Reading a nanobody interface on a DUF309 protein, one replacement at a time

The target is a DUF309 domain-containing protein from Campylobacterales: MATEPTGITESCEAFVLSISEGRYYDAHEDLEPLWYPRRFEDNNEVRLWKGFINAAVSFELAKRGRKEASAKAWQTYLKYFSLLENLVTPHKELYVKIAKLLEKKHGMLCASAALSRTQR

The starting binder is a nanobody of 120 residues: EVQLVESGGGVVQPGRSLRLSCAASGFAFFLYWMHWVRQAPGKGLEWIGNINLGGDTDYNPSLKSLVTISRDDSTNTLYLQMNSLRAEDTAIYYCARNSGFTASSPLGYWGKGTLVTVSS

The predicted pose of the binder on its target:
Amino acid sequence: MATEPTGITESCEAFVLSISEGRYYDAHEDLEPLWYPRRFEDNNEVRLWKGFINAAVSFELAKRGRKEASAKAWQTYLKYFSLLENLVTPHKELYVKIAKLLEKKHGMLCASAALSRTQR
Amino acid sequence: EVQLVESGGGVVQPGRSLRLSCAASGFAFFLYWMHWVRQAPGKGLEWIGNINLGGDTDYNPSLKSLVTISRDDSTNTLYLQMNSLRAEDTAIYYCARNSGFTASSPLGYWGKGTLVTVSS
């Protein structure tokens, strides 16, 4: 059986689709195979992938009602997201697309939580 | 160096519309929440609203029906559309960027402002 390594573009496009469809566990799985073999590299692009994975974890935790853990995972994402500004990579547009999607989804989840509280 | 330059101010008659622009340079505009703030003569600063990197907006409730914020990441430009202008909308209008990557971080970078005078 022939298998080929999943590339950065392919994994990120799968992540975009999974996030867009609210399949946050799948989104984690879309990037984990890209990140895991390289997780010990001193490489800001690899750290950015870990950031994206943490955003997916944050959304899954929110979906399960784990608000404090969700917020912590989101803060971890923001730490790694900050690396994007100065990152030199041929994939920068793709990462910017992901970051915009994650911010939009996060805003939707926060708006839903605010409405649930009956009062702000 | 971070630069924000507002333009489009001037003298307009009551009831008219006006679109202000803010040209951003010296930073990765597409990664940041952006805000509009105004200051009427003799008054304090009044937050108008913001827009995140995903394009979602939030507005001061007292101004929500009168203003629209948008952004064009391809030209690094933030916009404020104001409709049905009144004399009390006379103010210096500033664009501003958060110092960090969240809407709650301080507004650390400001333009010089553009004056809008609404007068018959």

The site lies on the target's helices. Binder L31, L53 and F101 gather around target F81, while binder F30 rests on target V96. The binder's Y32 and the backbone of its A28 hydrogen-bond to target E85, and its W33 does the same to target E103. Binder D56 and D73 form salt bridges with target K104 and K100, respectively.

Numbering runs sequentially along each chain, not by an antibody scheme. Every replacement is made in the binder, on the best design so far, called the current lead. All complexes here are computer models, and all outcomes are predicted rather than measured.

G54 in CDR2 only grazes target K100, E103 and K104. Would the G54A mutant hurt the binder's grip?

Result: No, it is predicted to improve it greatly, and this mutant becomes the current lead. A54 settles against target K104. The added methyl group probably fills a small gap, and it may also stiffen the loop.

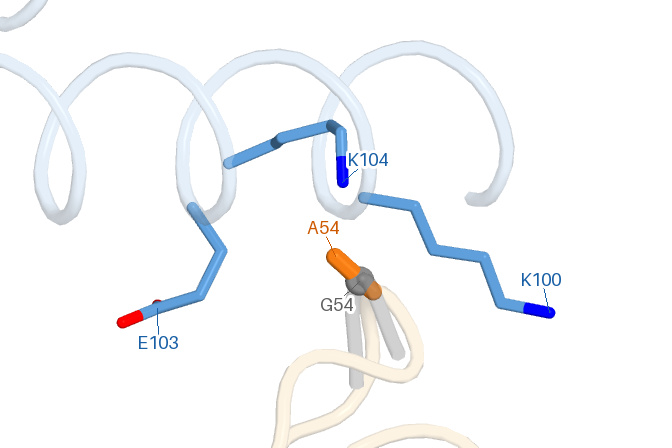
G54A beside target K100, E103 and K104, with the old side chain in gray, the new one in orange and target residues in blue. These views use one predicted model apiece and draw its polar contacts as dashes; a bond that most other predictions lack is treated as absent in the text.

F101 in CDR3 lies against target F81 and S82. Is F101I likely to harm binding?

Result: Yes, it is predicted to be harmful, so F101 stays. Isoleucine touches the same two residues, and binder T102 gains contact with target L78. The contacts alone do not explain the loss, though a shorter, branched side chain may fit less snugly.

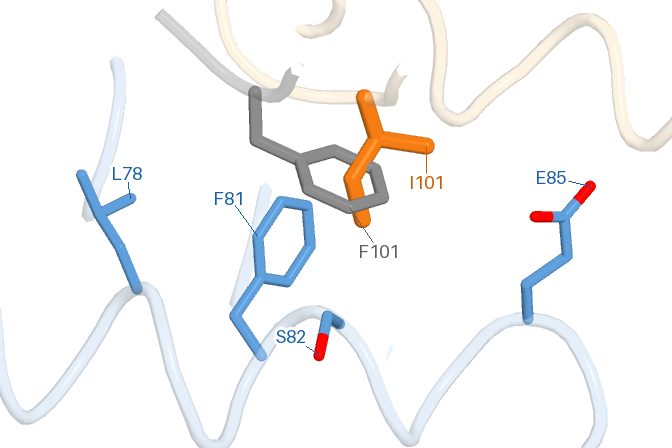
F101I with target L78, F81, S82 and E85.

Methionine is another hydrophobic option for the ring that meets target F81 and S82. Is binding better after F101M, or not?

Result: Not better; predicted binding is about the same, and the current lead stands. M101 reaches target F81, S82 and E85, while binder L31 picks up target V96 and binder T102 picks up target L78. A long, flexible side chain can apparently stand in for the ring.

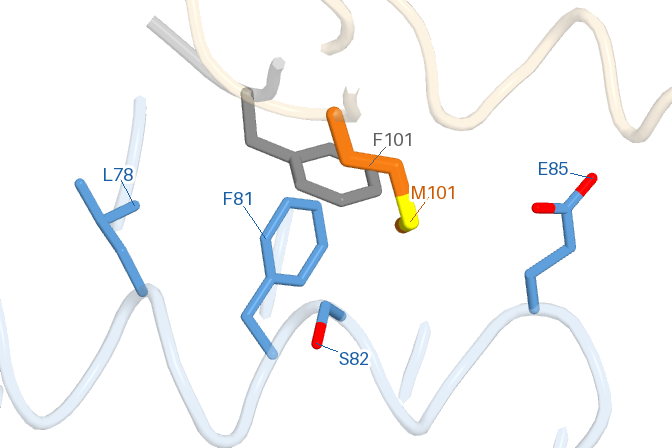
F101M with target L78, F81, S82 and E85.

Next along CDR3, T102 just brushes target L78. Would T102N tighten or loosen the grip?

Result: Tighten it, in the model, and N102 joins A54 in the current lead. Asparagine rests against target L78 and hydrogen-bonds to target Q75. Its amide extends farther than threonine's hydroxyl, which plausibly brings that partner within reach.

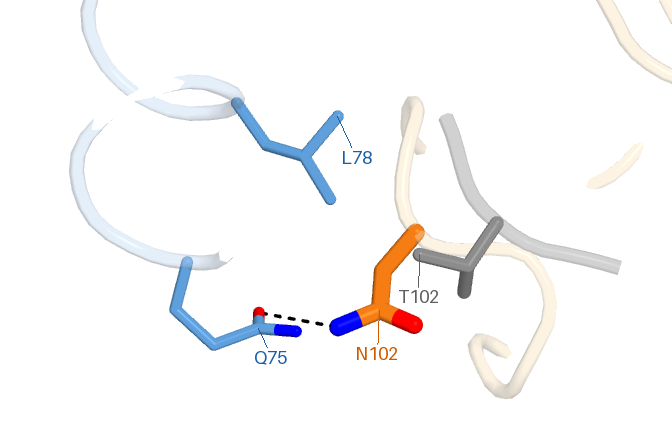
T102N near target Q75 and L78.

L53 in CDR2 sits among target F81, A99, K100 and E103. Would ordering L53K give you a better binder than you have now?

Result: No, a far worse one by prediction, and L53 is kept. The mutant has no reliable modelled position on the target, so its contacts cannot be read. Burying a charge beside target F81 and A99 probably costs more than nearby E103 could repay.

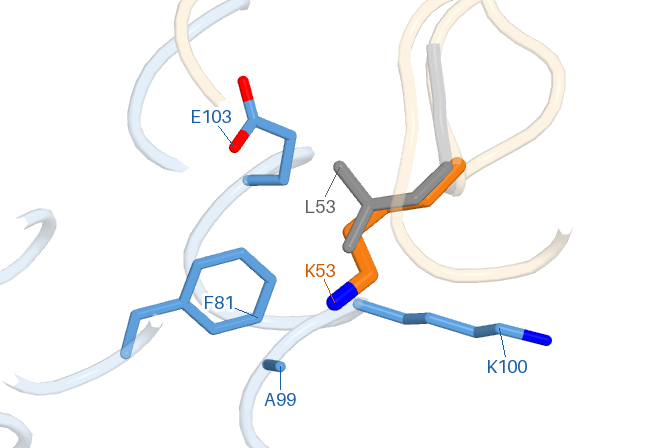
L53K, laid onto the earlier design's pose, with target F81, A99, K100 and E103.

Binder F101 still covers target F81 and S82, now with N102 as its neighbour. Would F101I hurt the grip in this setting?

Result: Yes, it is expected to weaken binding severely, and it is dropped. I101 keeps both contacts, but binder N102 loses its hydrogen bond to target Q75. Branching near the backbone may shift the loop, which now has that bond to lose.

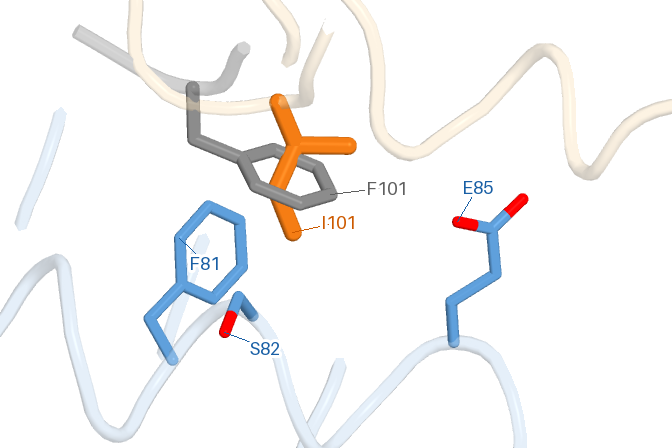
F101I with target F81, S82 and E85.

L31 in CDR1 nestles against target F81, L84 and E85. Is L31Y likely to be harmful to binding?

Result: Yes, very harmful according to the prediction, so the current lead keeps L31. No dependable arrangement of the complex emerges. Tyrosine's long, rigid side chain may be too bulky for the space that leucine occupies.

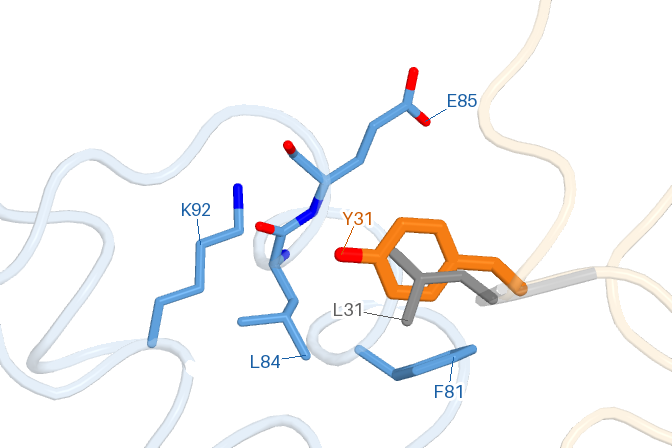
L31Y among target F81, L84, E85 and K92.

Serine would put a small, polar side chain where that leucine meets target F81, L84 and E85. Is binding better after L31S, or not?

Result: It is not. Predicted binding is far worse, the binder's placement is uncertain, and L31 remains. Together with the tyrosine mutant, this suggests that the patch needs a hydrophobic side chain of about leucine's size.

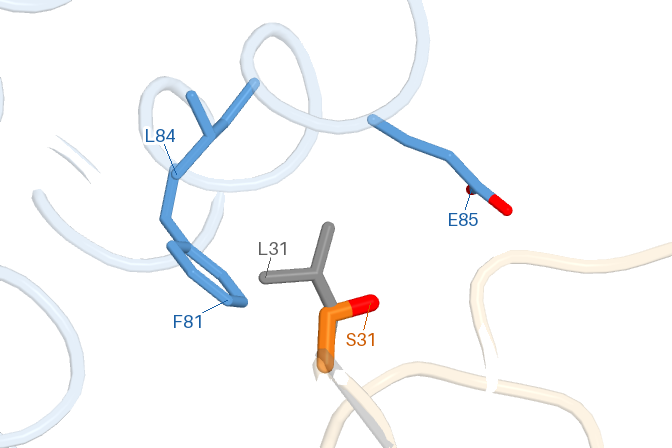
L31S, laid onto the earlier design's pose, with target F81, L84 and E85.

Back in CDR3, an amide could replace the F101 ring on target F81 and S82. Would F101N tighten or loosen the grip?

Result: Loosen it, the model predicts, and the current lead is unchanged. N101 touches target F81 but no longer S82, and the hydrogen bond from binder N102 to target Q75 disappears. A short, polar side chain probably covers this surface poorly and gives its neighbour less support.

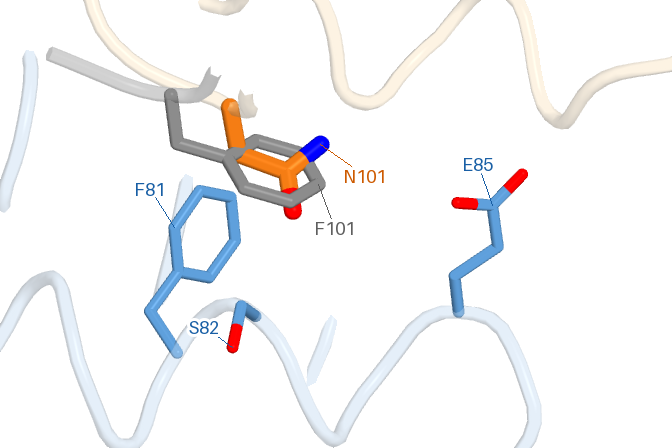
F101N beside target F81, S82 and E85.

W33 in CDR1 leans on target E103 and hydrogen-bonds to it. Would ordering W33M give you a better binder?

Result: No, a worse binder is predicted, so W33 stays. M33 makes no lasting contact with the target, although binder A54 gains contact with target K100 and E103. Methionine lacks tryptophan's broad face and ring NH, and the gains elsewhere apparently do not compensate.

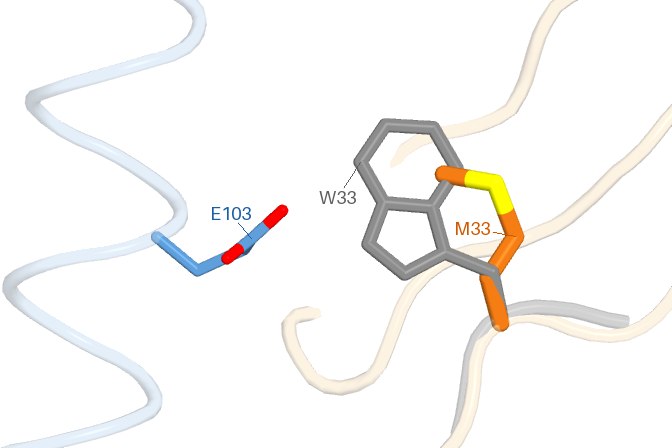
W33M next to target E103.

D56 in CDR2 forms a salt bridge with target K104. Would the D56N mutant hurt the binder's hold?

Result: Yes, it weakens computed binding, and D56 is retained. N56 hardly reaches target K104. Because asparagine is nearly the same shape as aspartate, the missing negative charge is the likeliest cause.

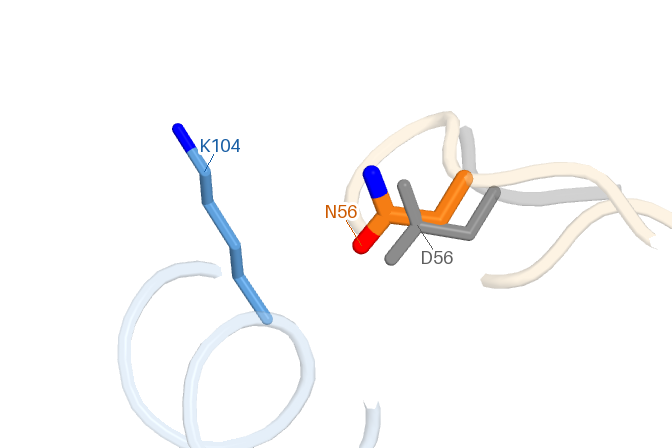
D56N next to target K104.

F30 in CDR1 rests its ring on target V96. Is F30S likely to harm binding?

Result: No, it is predicted to help, and S30 joins A54 and N102 in the current lead. Serine only skims target V96 and K100, but binder L31 now meets target V96 and binder A54 meets target E103. Removing the bulky ring may let the surrounding loops seat more closely.

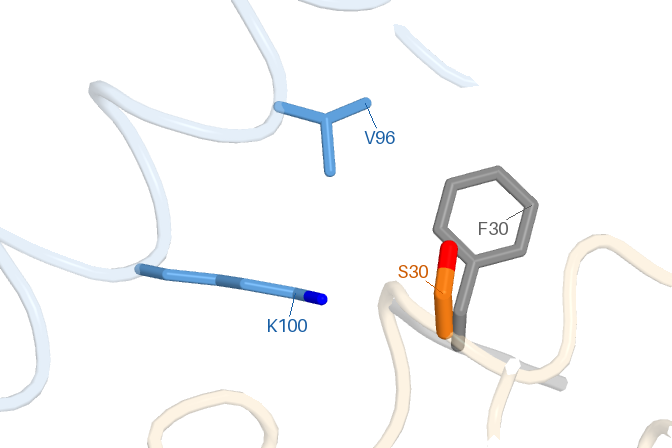
F30S with target V96 and K100.

With serine beside it, binder L31 touches target F81, L84, E85 and V96. Is binding better after L31Y now, or not?

Result: No, it is again predicted to be far worse, and leucine stays. The model cannot place the mutant with any certainty. A smaller neighbour does not seem to make room for tyrosine.

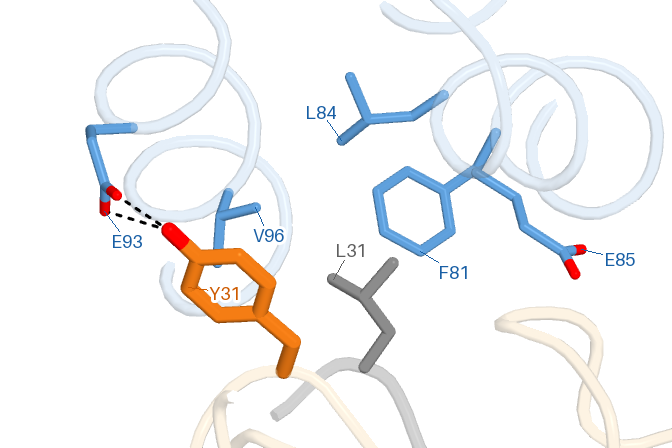
L31Y among target F81, L84, E85, E93 and V96.

Binder A54 lies against target E103 and K104, one acidic and one basic. Would A54E tighten or loosen the grip?

Result: Loosen it greatly, by prediction, so A54 is kept. No trustworthy pose is found. Glutamate could in principle pair with target K104, but it probably crowds a tight space and is repelled by target E103.

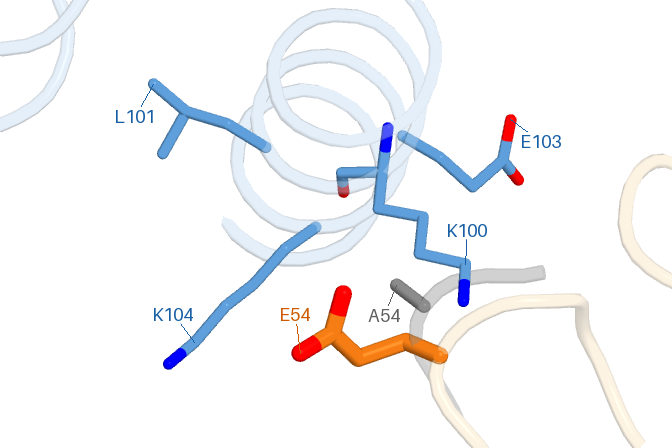
A54E with target K100, L101, E103 and K104.

Aspartate offers the same charge on a shorter side chain, where alanine meets target E103 and K104. Would ordering A54D give you a better binder?

Result: No, a far worse one is expected, again without a settled pose, and the current lead stands. Shortening the acid does not help. The position seems to suit something small and uncharged, though these mutants cannot separate size from charge.

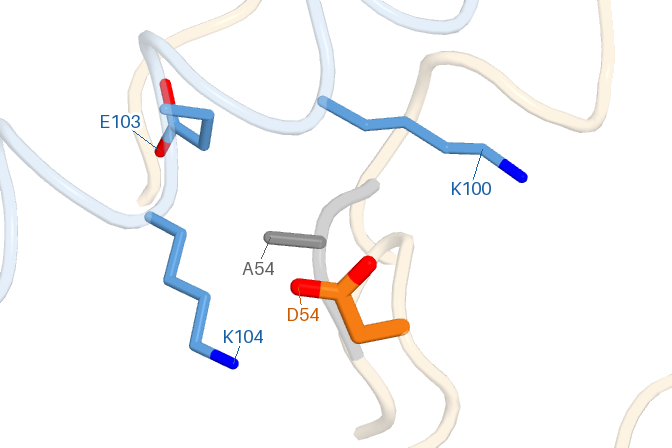
A54D with target K100, E103 and K104.

Binder L53 spans target F81, A99, K100 and E103. Would the L53A mutant hurt the grip?

Result: Yes, modelled binding weakens sharply, and L53 remains. The complex is too uncertain for new contacts to be assigned. Alanine is nonpolar but short, whereas lysine is long but charged, so this spot probably needs both bulk and hydrophobic character.

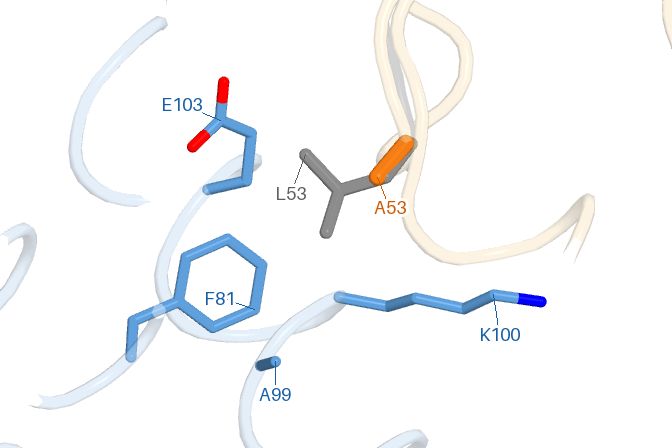
L53A among target F81, A99, K100 and E103.

A28 in CDR1 touches target E85 and hydrogen-bonds to it through the backbone. Is A28S likely to be harmful?

Result: No, it is predicted to be roughly neutral, and the current lead keeps A28. S28 makes the same contact and the same hydrogen bond. Either small side chain presumably serves because the bond comes from the main chain.

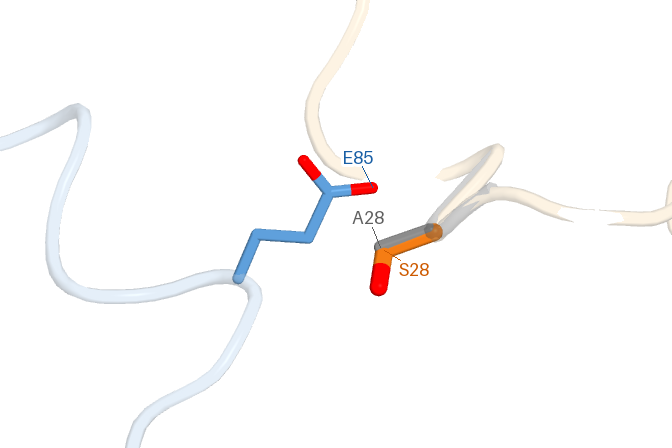
A28S beside target E85.

Binder W33 lies against target E103 and donates a hydrogen bond to it, and lysine would bring a positive charge toward that acid. Is binding better after W33K, or not?

Result: Not better; the prediction is worse, and W33 is kept. K33 finds no stable partner on the target, and binder N102 loses its contacts with target Q75 and L78. As with methionine, a flexible chain seems unable to replace the rigid ring, which may also help position CDR3.

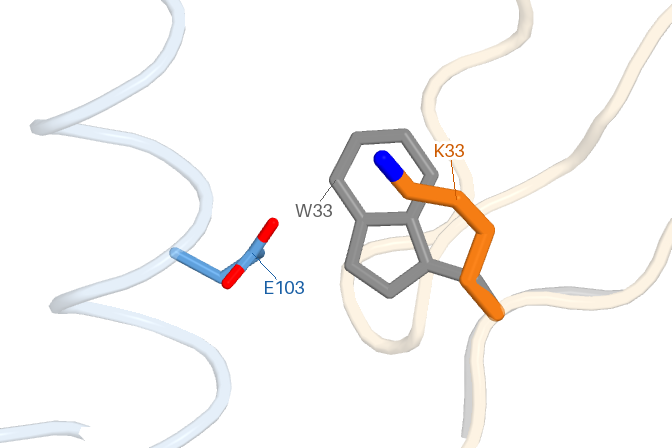
W33K beside target E103.

The best design of the series carries G54A/T102N/F30S. Its interface is modelled with confidence, and it is predicted to bind far better than the start.

Its sequence is: EVQLVESGGGVVQPGRSLRLSCAASGFAFSLYWMHWVRQAPGKGLEWIGNINLAGDTDYNPSLKSLVTISRDDSTNTLYLQMNSLRAEDTAIYYCARNSGFNASSPLGYWGKGTLVTVSS

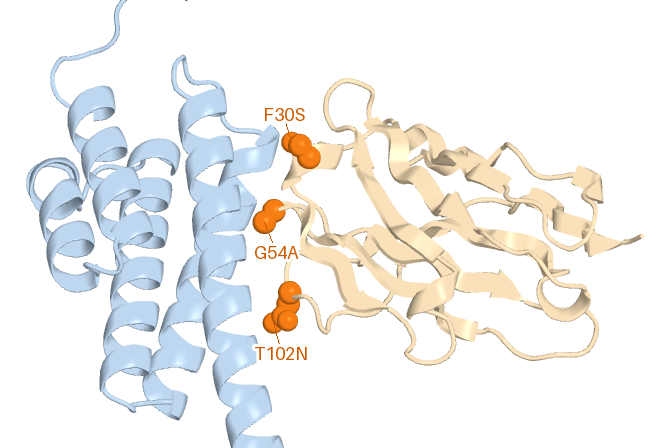
The whole final complex, with the target in pale blue, the binder in pale orange and the side chains that differ from the start as orange spheres.

On this target, the predictions favor a closely fitted hydrophobic centre around target F81. That means leucine at binder positions 31 and 53, and phenylalanine at 101, where methionine does about as well in the one setting tested. They disfavor tyrosine or serine at 31, lysine or alanine at 53, and isoleucine or asparagine at 101.

Around that centre, they favor specific polar pairs: binder W33 with target E103, binder D56 with target K104, and binder N102 with target Q75. The final model also keeps binder Y32 on target E85, binder N52 on target E103 and binder D73 on target K100, though no mutant tests these. Binder position 28 holds target E85 through its backbone and accepts alanine or serine.

Small side chains are favored at two binder positions, alanine over glycine at 54 and serine over phenylalanine at 30. Finally, the predictions argue against adding a charge merely because an opposite one is close: acids at binder 54 beside target K104, and lysines at binder 33 or 53 beside target E103, all weaken modelled binding.